The target was a DUF2384 domain-containing protein from Alphaproteobacteria.

Target sequence: MLTKAINRIADLWSIKNSDLGAILGVSPASISQLRNGARELSPETKEFELAQYLARLFHSLDAMVGSDDRAAKSWLNTENRELQARPIDLLKTIRGLVACADYLDGYLGTN

Starting nanobody (VHH) binder, numbered sequentially along the chain: QVQLQESGGGLVQPGGSLRLSCAASGTDANILIMGWYRQAPGKERELVASIYRDGYTHYAESVEGRFTISRDNVKNTLYLQMNSLKPEDTAMYYCRDIIFGSWGQGTQVTVSS

Here is the predicted structure of the unmutated complex.
């Protein structure tokens, strides 16, 4: 389930294997194995937790841009003045991932 | 692929209640994030509520406190309990697999005196 979701997100946002590897804290080779089905994300691993965060971030960004994948990709790859970086680069660290999630949180509404 | 089928819509008076259902079927019943959207005439679809497989939820401010989203992971069914309905809740309501983008065909909710 989560593995399929991450592969879908990577397709929709055109995330390179190297970037996805940096986001999930695994090698590009491991990402290639996830993409071809030779490997699945295992519960209780760091990469599983990071993948869950990426899925939540996907939902928040999807809400902000009204399900416009071009706008989502543009947001990820464009310098954000409030975050002072490109969001795609921020996602490669835990602090940056949390910062992006917090930034987007207000577009989902209440919990 | 997943197929989504909504039901439970109808005509109701202001202040009334309805419960919408969305049955998920197909090759992958484990949908990570599901949501209810609505579209009123002449407006764009908007997110009403969403729910993760682990039960974490979000609601649009316009429905918070009145609508409750829930899911049954065994039956692969999404629900929306709508209470204290108002005329502005009138719309076609759609179920969605948020990550994969699949949509149901919609169920009409009409709230009028």
């Amino acid at each position: 389930m989560l593995t399929k979701a991450i592969n879908r997100i990577a397709d929709l946002w055109s995330i390179k294997n190297s970037d996805l590897g940096a986001i999930l804290g695994v090698s590009p080779a491991s990402i290639s194995q996830l993409r071809n089905g030779a490997r699945e994300l295992s519960p209780e691993t760091k990469e599983f937790e990071l993948a869950q965060y990426l899925a939540r971030l996907f939902h928040s960004l999807d809400a902000m841009v009204g399900s416009d994948d071009r706008a989502a990709k543009s947001w990820l790859n464009t310098e954000n003045r409030e975050l002072q970086a490109r969001p795609i680069d921020l996602l490669k660290t835990i602090r940056g991932l949390v910062a992006c999630a917090d930034y987007l949180d207000g577009y989902l509404g209440t919990n | 692929q997943v197929q989504l089928q909504e039901s439970g819509g109808g005509l109701v008076q202001p202040g009334g209640s309805l419960r919408l259902s969305c049955a998920a079927s197909g090759t992958d019943a484990n949908i990570l994030i599901m949501g209810w959207y609505r579209q009123a005439p002449g407006k764009e679809r908007e997110l009403v509520a969403s729910i993760y497989r682990d039960g974490y939820t979000h609601y649009a401010e316009s429905v918070e406190g009145r609508f409750t989203i829930s899911r049954d992971n065994v039956k692969n069914t999404l629900y929306l309990q709508m209470n204290s309905l108002k005329p502005e809740d009138t719309a076609m309501y759609y179920c969605r697999d948020i990550i994969f983008g699949s949509w149901g065909q919609g169920t009409q909710v009409t709230v009028s005196s």

All structures and binding outcomes described here were computed rather than measured.

## Candidate 1

For Y52->F/I98->V, predicted binding improved relative to the starting design. In CDR2, F52 lay against target R56 and H59 as the tyrosine had, suggesting that the hydroxyl was dispensable. In CDR3, I98 had rested on target H59, whereas the shorter V98 only grazed F58, H59 and D62. Binder H58 gained contact with target H59, while binder Y56 and Y59 lost interactions with target N111 and T110. These shifts did not clearly explain the gain. Both replacements were carried forward, and this design became the reference.

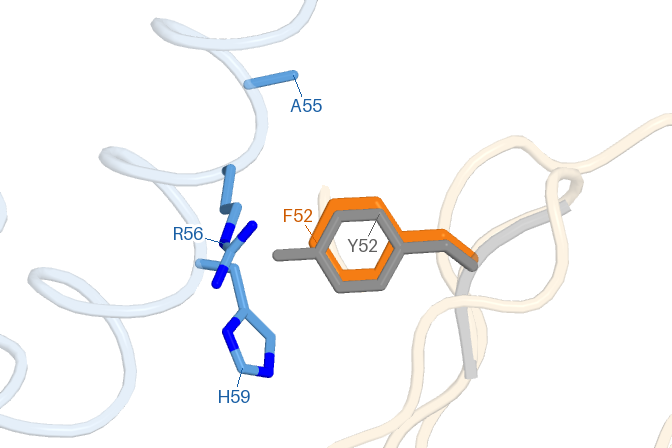
Y52->F is shown near target A55, R56 and H59, with the old side chain gray, the new one orange and target residues blue. Dashes in these pictures mark polar contacts in a single prediction; some don't hold up in repeat predictions, and the text doesn't count them.

## Candidate 2

Given Y56->E/F100->W, the model expected weaker binding than for the reference. Binder Y56 in CDR2 had both lain against and hydrogen-bonded to target R56, and glutamate substituted a salt bridge. In CDR3, W100 kept the phenylalanine's contacts with target K4, A5 and R8. The charge pair may have been poor compensation for the lost aromatic surface, although the larger tryptophan could also have contributed. Neither replacement was kept.

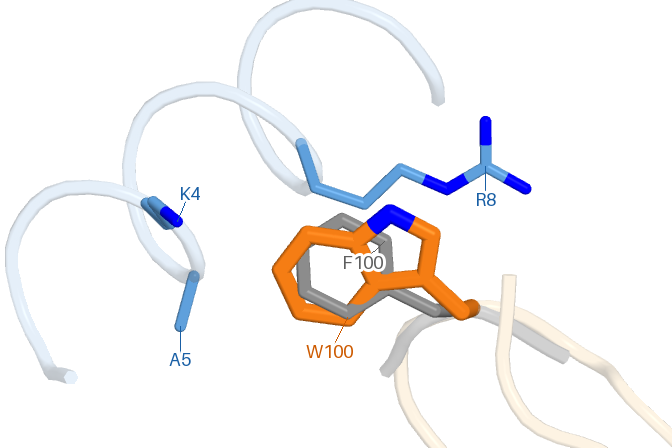
F100->W is shown beside target K4, A5 and R8.

## Candidate 3

R53->F/R96->Y was predicted to be strongly unfavorable, and no reliable binding pose emerged. In the reference, R53 in CDR2 had no stable target contact, while R96 in CDR3 formed a salt bridge with target D62 and a hydrogen bond with S67. Either aromatic ring may have been hard to accommodate, but their effects could not be separated. The reference was retained.

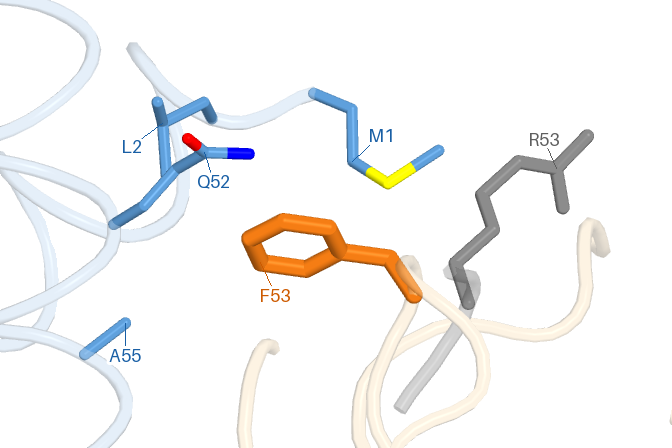
R53->F is overlaid on the reference pose near target M1, L2, Q52 and A55.

## Candidate 4

For H58->G/I99->Y, predicted binding fell far below the reference, and the nanobody could not be placed with confidence. Binder H58 in CDR2 had contacted target H59 and L108. I99 in CDR3 had nestled against target A5, R8, I9 and F58, a largely nonpolar helical patch. Glycine removed a contacting side chain, and tyrosine may have been too bulky for that patch. The pair was discarded.

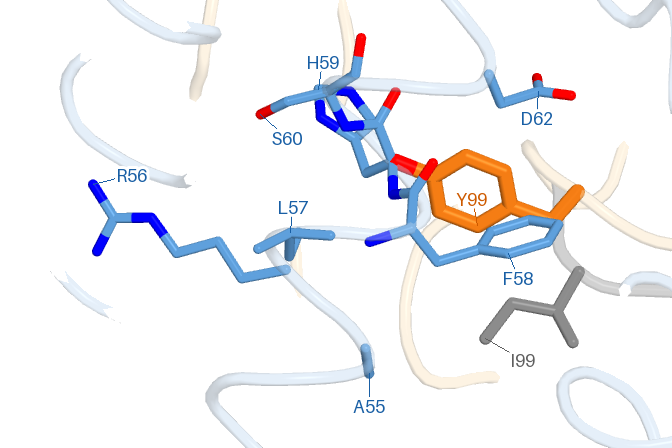
I99->Y is overlaid on the reference pose near target A55, R56, F58, H59 and D62.

## Candidate 5

Given L32->T/I99->M, the model expected greatly diminished binding and settled on no dependable pose. L32 in CDR1 had touched target A5, part of the patch occupied by binder I99. Threonine offered less nonpolar surface, and methionine, though hydrophobic, lacked the compact branched shape of isoleucine. Either could have loosened the fit there. The reference stood.

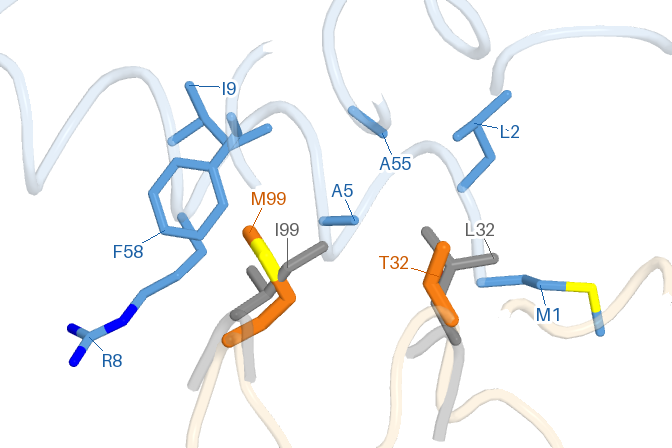
I99->M and L32->T are shown near target A5, R8, I9 and F58.

## Candidate 6

I33->T/Y56->N was computed to be highly unfavorable for binding. I33 in CDR1 had rested against target H59, and binder Y56 had engaged target R56. The nanobody adopted a different pose, in which T33 only brushed target M64 and V65 and N56 found no stable partner. The smaller, polar side chains probably offered too little surface to hold the original arrangement. Neither was adopted.

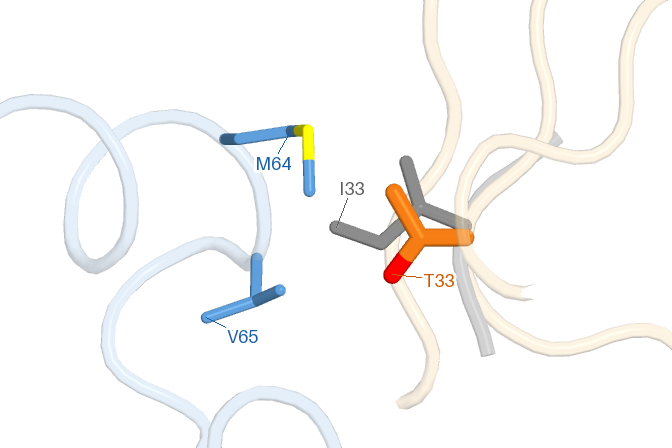
I33->T is shown near target M64 and V65, with the reference binder overlaid on the new pose.

## Candidate 7

For I31->L/I33->Y, predicted binding was much weaker than for the reference, with no trustworthy pose. Both positions lay in CDR1, where I31 had made no consistent target contact and I33 had met target H59. A large ring at position 33 may have crowded that histidine, though an effect of L31 on loop shape could not be excluded. The reference was unchanged.

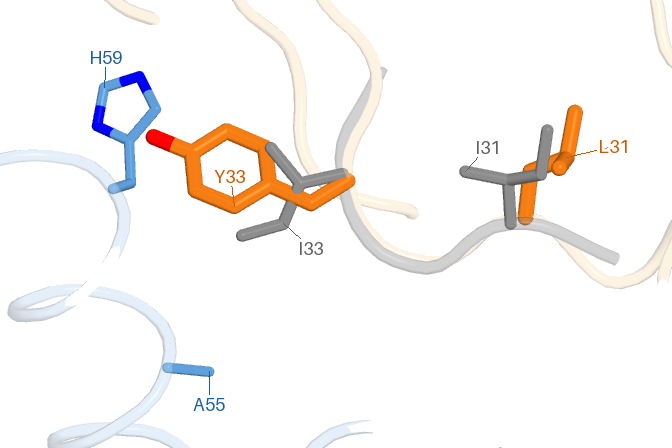
I33->Y and I31->L are overlaid on the reference pose near target A55 and H59.

## Candidate 8

Given R53->G/F100->W, the model expected far weaker binding, and the pose was uncertain. Binder R53 had lacked a lasting contact, whereas F100 had covered target K4, A5 and R8. Because W100 had preserved those contacts in candidate 2, glycine may have contributed here by making CDR2 more flexible. Neither replacement was tested alone, and neither was kept.

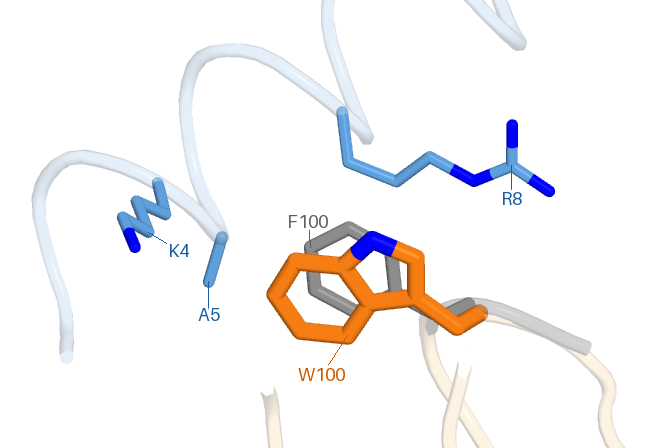
F100->W is shown with target K4, A5 and R8.

## Candidate 9

S50->N/F100->V was predicted to be very unfavorable and yielded no credible pose. S50 in CDR2 had sat against target H59 and hydrogen-bonded to it. Asparagine may have been too large for that close approach, while valine would have covered less of target K4, A5 and R8 than binder F100 had. The reference was retained.

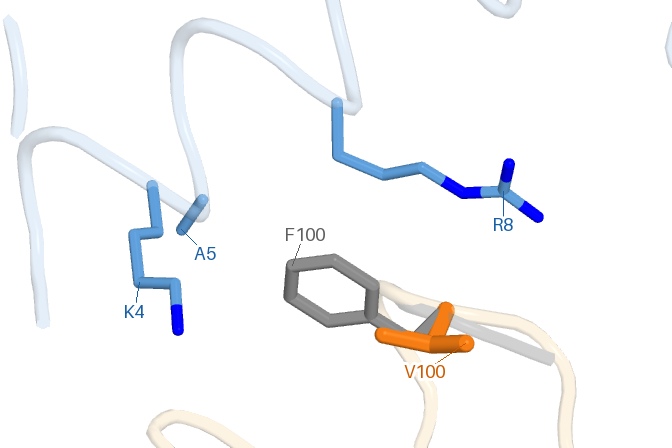
F100->V is overlaid on the reference pose beside target K4, A5 and R8.

## Candidate 10

For I33->Q/R53->V, computed binding weakened sharply relative to the reference, and no pose was well supported. Glutamine introduced a flexible, polar side chain where binder I33 had presented a hydrophobic surface to target H59. Since binder R53 had no regular partner, position 33 was the more plausible cause, although this was not isolated. The pair was dropped.

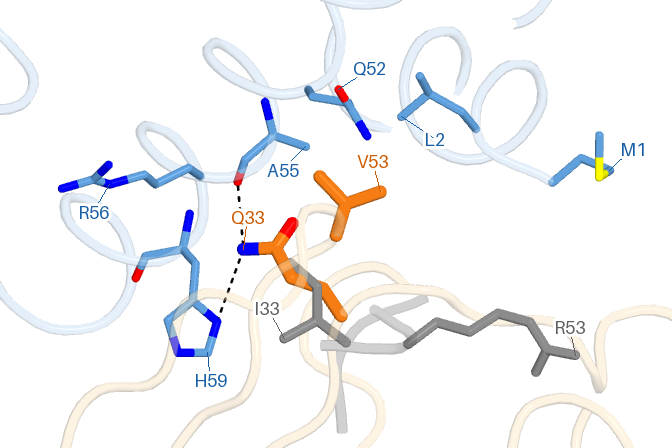
I33->Q and R53->V are shown near target M1, A55, R56 and H59.

## Candidate 11

Given F52->N/I99->V, the model expected much weaker binding, in a different pose. Binder F52 had lain against target R56 and H59, but N52 merely skimmed M64. V99 left the patch around target I9 and F58 and made only faint contact with S74, W75, T78 and N80. Reducing nonpolar surface in both CDR2 and CDR3 probably undermined the original site. The reference stood.

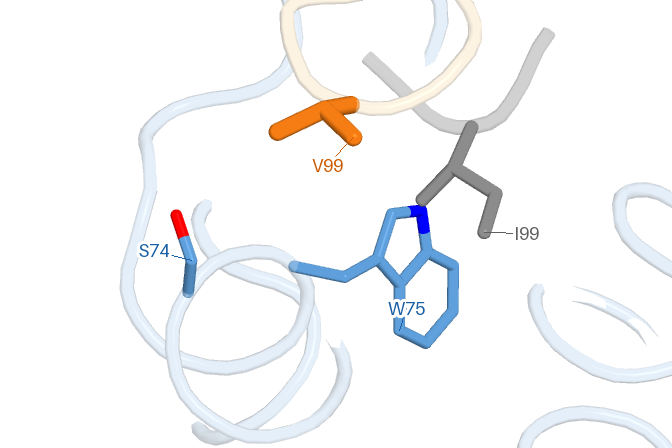
I99->V is shown near target S74 and W75, with the reference binder overlaid on the new pose.

## Candidate 12

F52->L/R53->S was predicted to be favorable for binding. Binder L52 maintained the contacts with target R56 and H59, suggesting that an aliphatic side chain could serve in place of a ring. S53, like the arginine, had no stable contact. Binder I33 gained target F58, and framework Y37 gained contact and a hydrogen bond with target S67.

Meanwhile, binder S50 no longer pressed against target H59, and R96 lost its bonds to target D62 and S67, so that salt bridge appeared nonessential. The gain may have reflected a small resettling of the interface. This design became the reference.

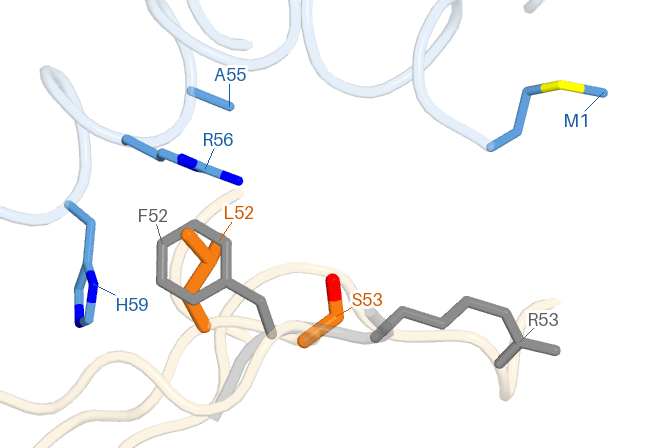
F52->L and R53->S are shown near target M1, A55, R56 and H59.

## Candidate 13

For N30->L/T57->A, predicted binding improved relative to the reference. Position 30 in CDR1 only grazed target M1 before and after, as did position 57 in CDR2 with target H59. Binder Y56 lost a hydrogen bond to target D105. Both replacements removed polar groups at the edge of the interface, but the contacts did not explain the improvement. Both were carried forward into the new reference.

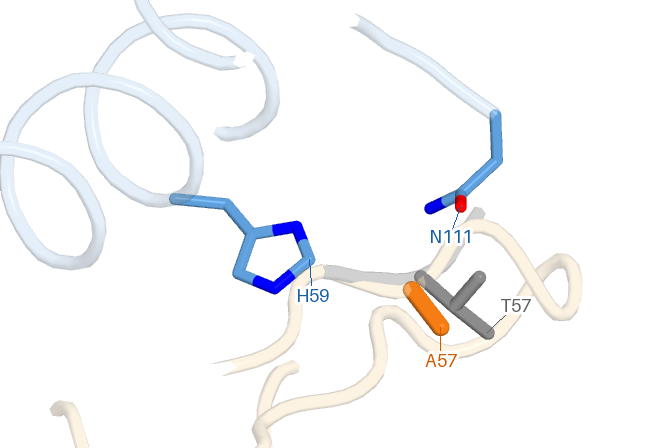
T57->A is shown near target H59 and N111.

## Candidate 14

Given L30->V/H58->F, the model expected greatly diminished binding. Binder V30 remained marginal at target M1. Binder F58 kept the histidine's contacts with target H59, S60, A63 and L108 and added D105 and T110, but could not hydrogen-bond to S60. Binder Y56 and R96 regained hydrogen bonds to target D105 and S67, while L47 lost contact with target G66 and L52 with H59. The broader footprint apparently did not offset the missing S60 bond and disturbed packing. Neither replacement was kept.

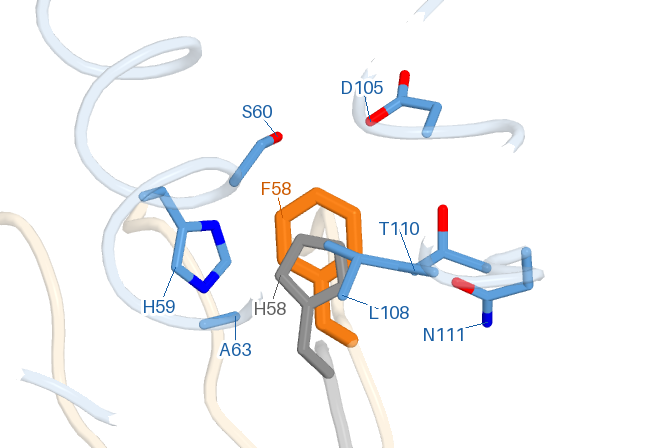
H58->F is shown among target H59, S60, A63, D105, L108 and T110.

## Candidate 15

I33->L/I99->T was computed to be strongly unfavorable for binding. Binder L33 still contacted target F58 and H59. T99 retained target A5 and R8, including the backbone hydrogen bond to R8, but lost I9 and F58. Binder F100 also lost target A5, and L47 lost G66. New contacts from binder L32 to target A5 and A55, and from Y56 to D105, did not compensate. The small, polar threonine probably left the hydrophobic patch underfilled. The reference was retained.

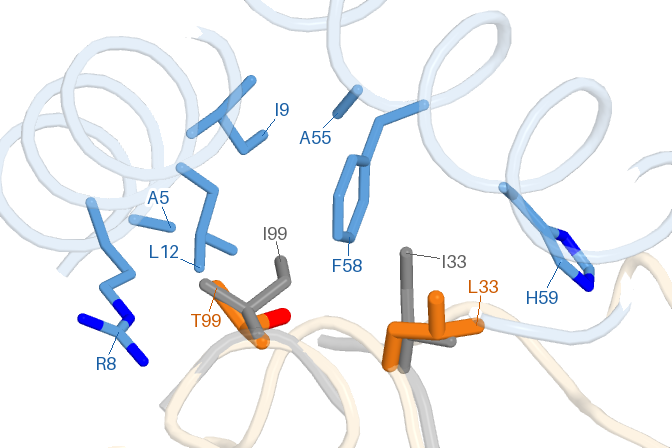
I99->T and I33->L are shown near target A5, R8, I9, F58 and H59.

## Candidate 16

For S50->G/I99->G, predicted binding was far weaker than for the reference, and the pose changed. Binder S50 had hydrogen-bonded to target H59, whereas G50 scarcely reached target Y107. G99 gave up the patch around target I9 and F58 and made a backbone hydrogen bond with W75 instead. Removing both side chains probably cost the original pose its anchors. The pair was discarded.

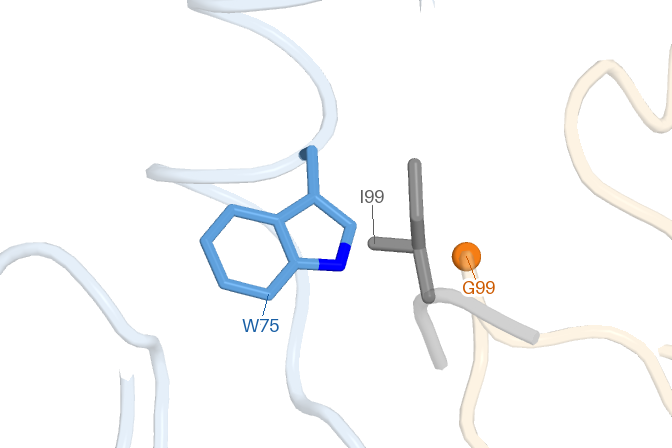
I99->G is shown near target W75, with the reference binder overlaid on the new pose.

## Candidate 17

Given I33->Q/R96->L, the model expected much weaker binding and found no reliable pose. Binder I33 had lain against target F58 and H59, while R96 had only slight contact with target S67. As in candidate 10, glutamine seemed poorly suited to those rings, though a structural role for R96 remained possible. The reference stood.

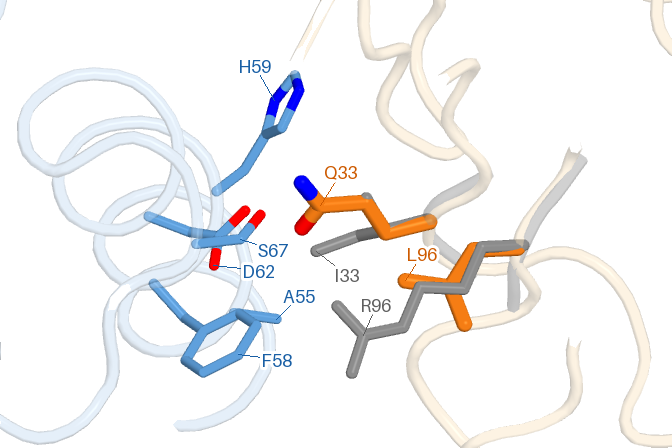
I33->Q and R96->L are overlaid on the reference pose near target F58, H59, D62 and S67.

## Final design and target preferences

Candidate 13 was the best design overall, carrying N30->L/Y52->L/R53->S/T57->A/I98->V relative to the start. Its predicted binding was far better than the starting design's, and its interface was modelled with confidence.

Final sequence: QVQLQESGGGLVQPGGSLRLSCAASGTDALILIMGWYRQAPGKERELVASILSDGYAHYAESVEGRFTISRDNVKNTLYLQMNSLKPEDTAMYYCRDVIFGSWGQGTQVTVSS

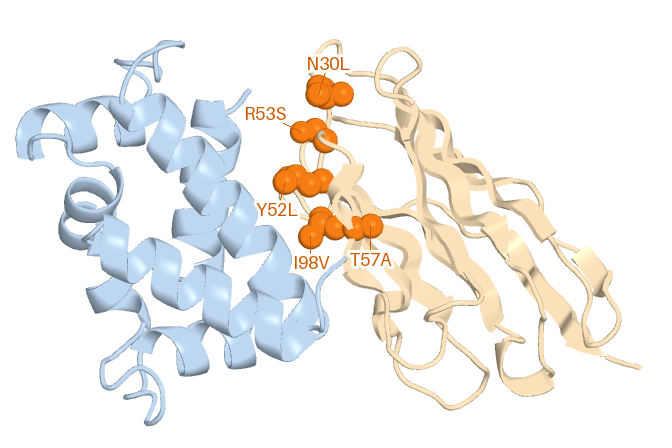
The whole final complex is shown with the target pale blue, the binder pale orange and side chains that differ from the start as orange spheres.

The predictions favored a binder that surrounded target H59 and filled the neighboring hydrophobic patch. Around H59, they favored isoleucine at binder position 33, a small hydrogen-bonding serine at 50, a hydrophobic residue such as leucine at 52, and histidine at 58, which also bonded to target S60. At the patch, they favored isoleucine at 99 against target A5, R8, I9 and F58, with phenylalanine at 100 covering target K4, A5 and R8. Binder framework residues completed the interface, L47 meeting target A63 and G66, and Y37 hydrogen-bonding to S67.

Every candidate that altered binder position 33, 50, 58 or 99 was predicted to bind far worse, even with conservative replacements at 33 and 99. The predictions also argued against a small polar residue at 52, against replacing Y56, R96 or F100, and against adding a salt bridge or wider contact at the expense of existing packing and hydrogen bonds. Because replacements were always made in pairs, these preferences for individual positions remained inferences.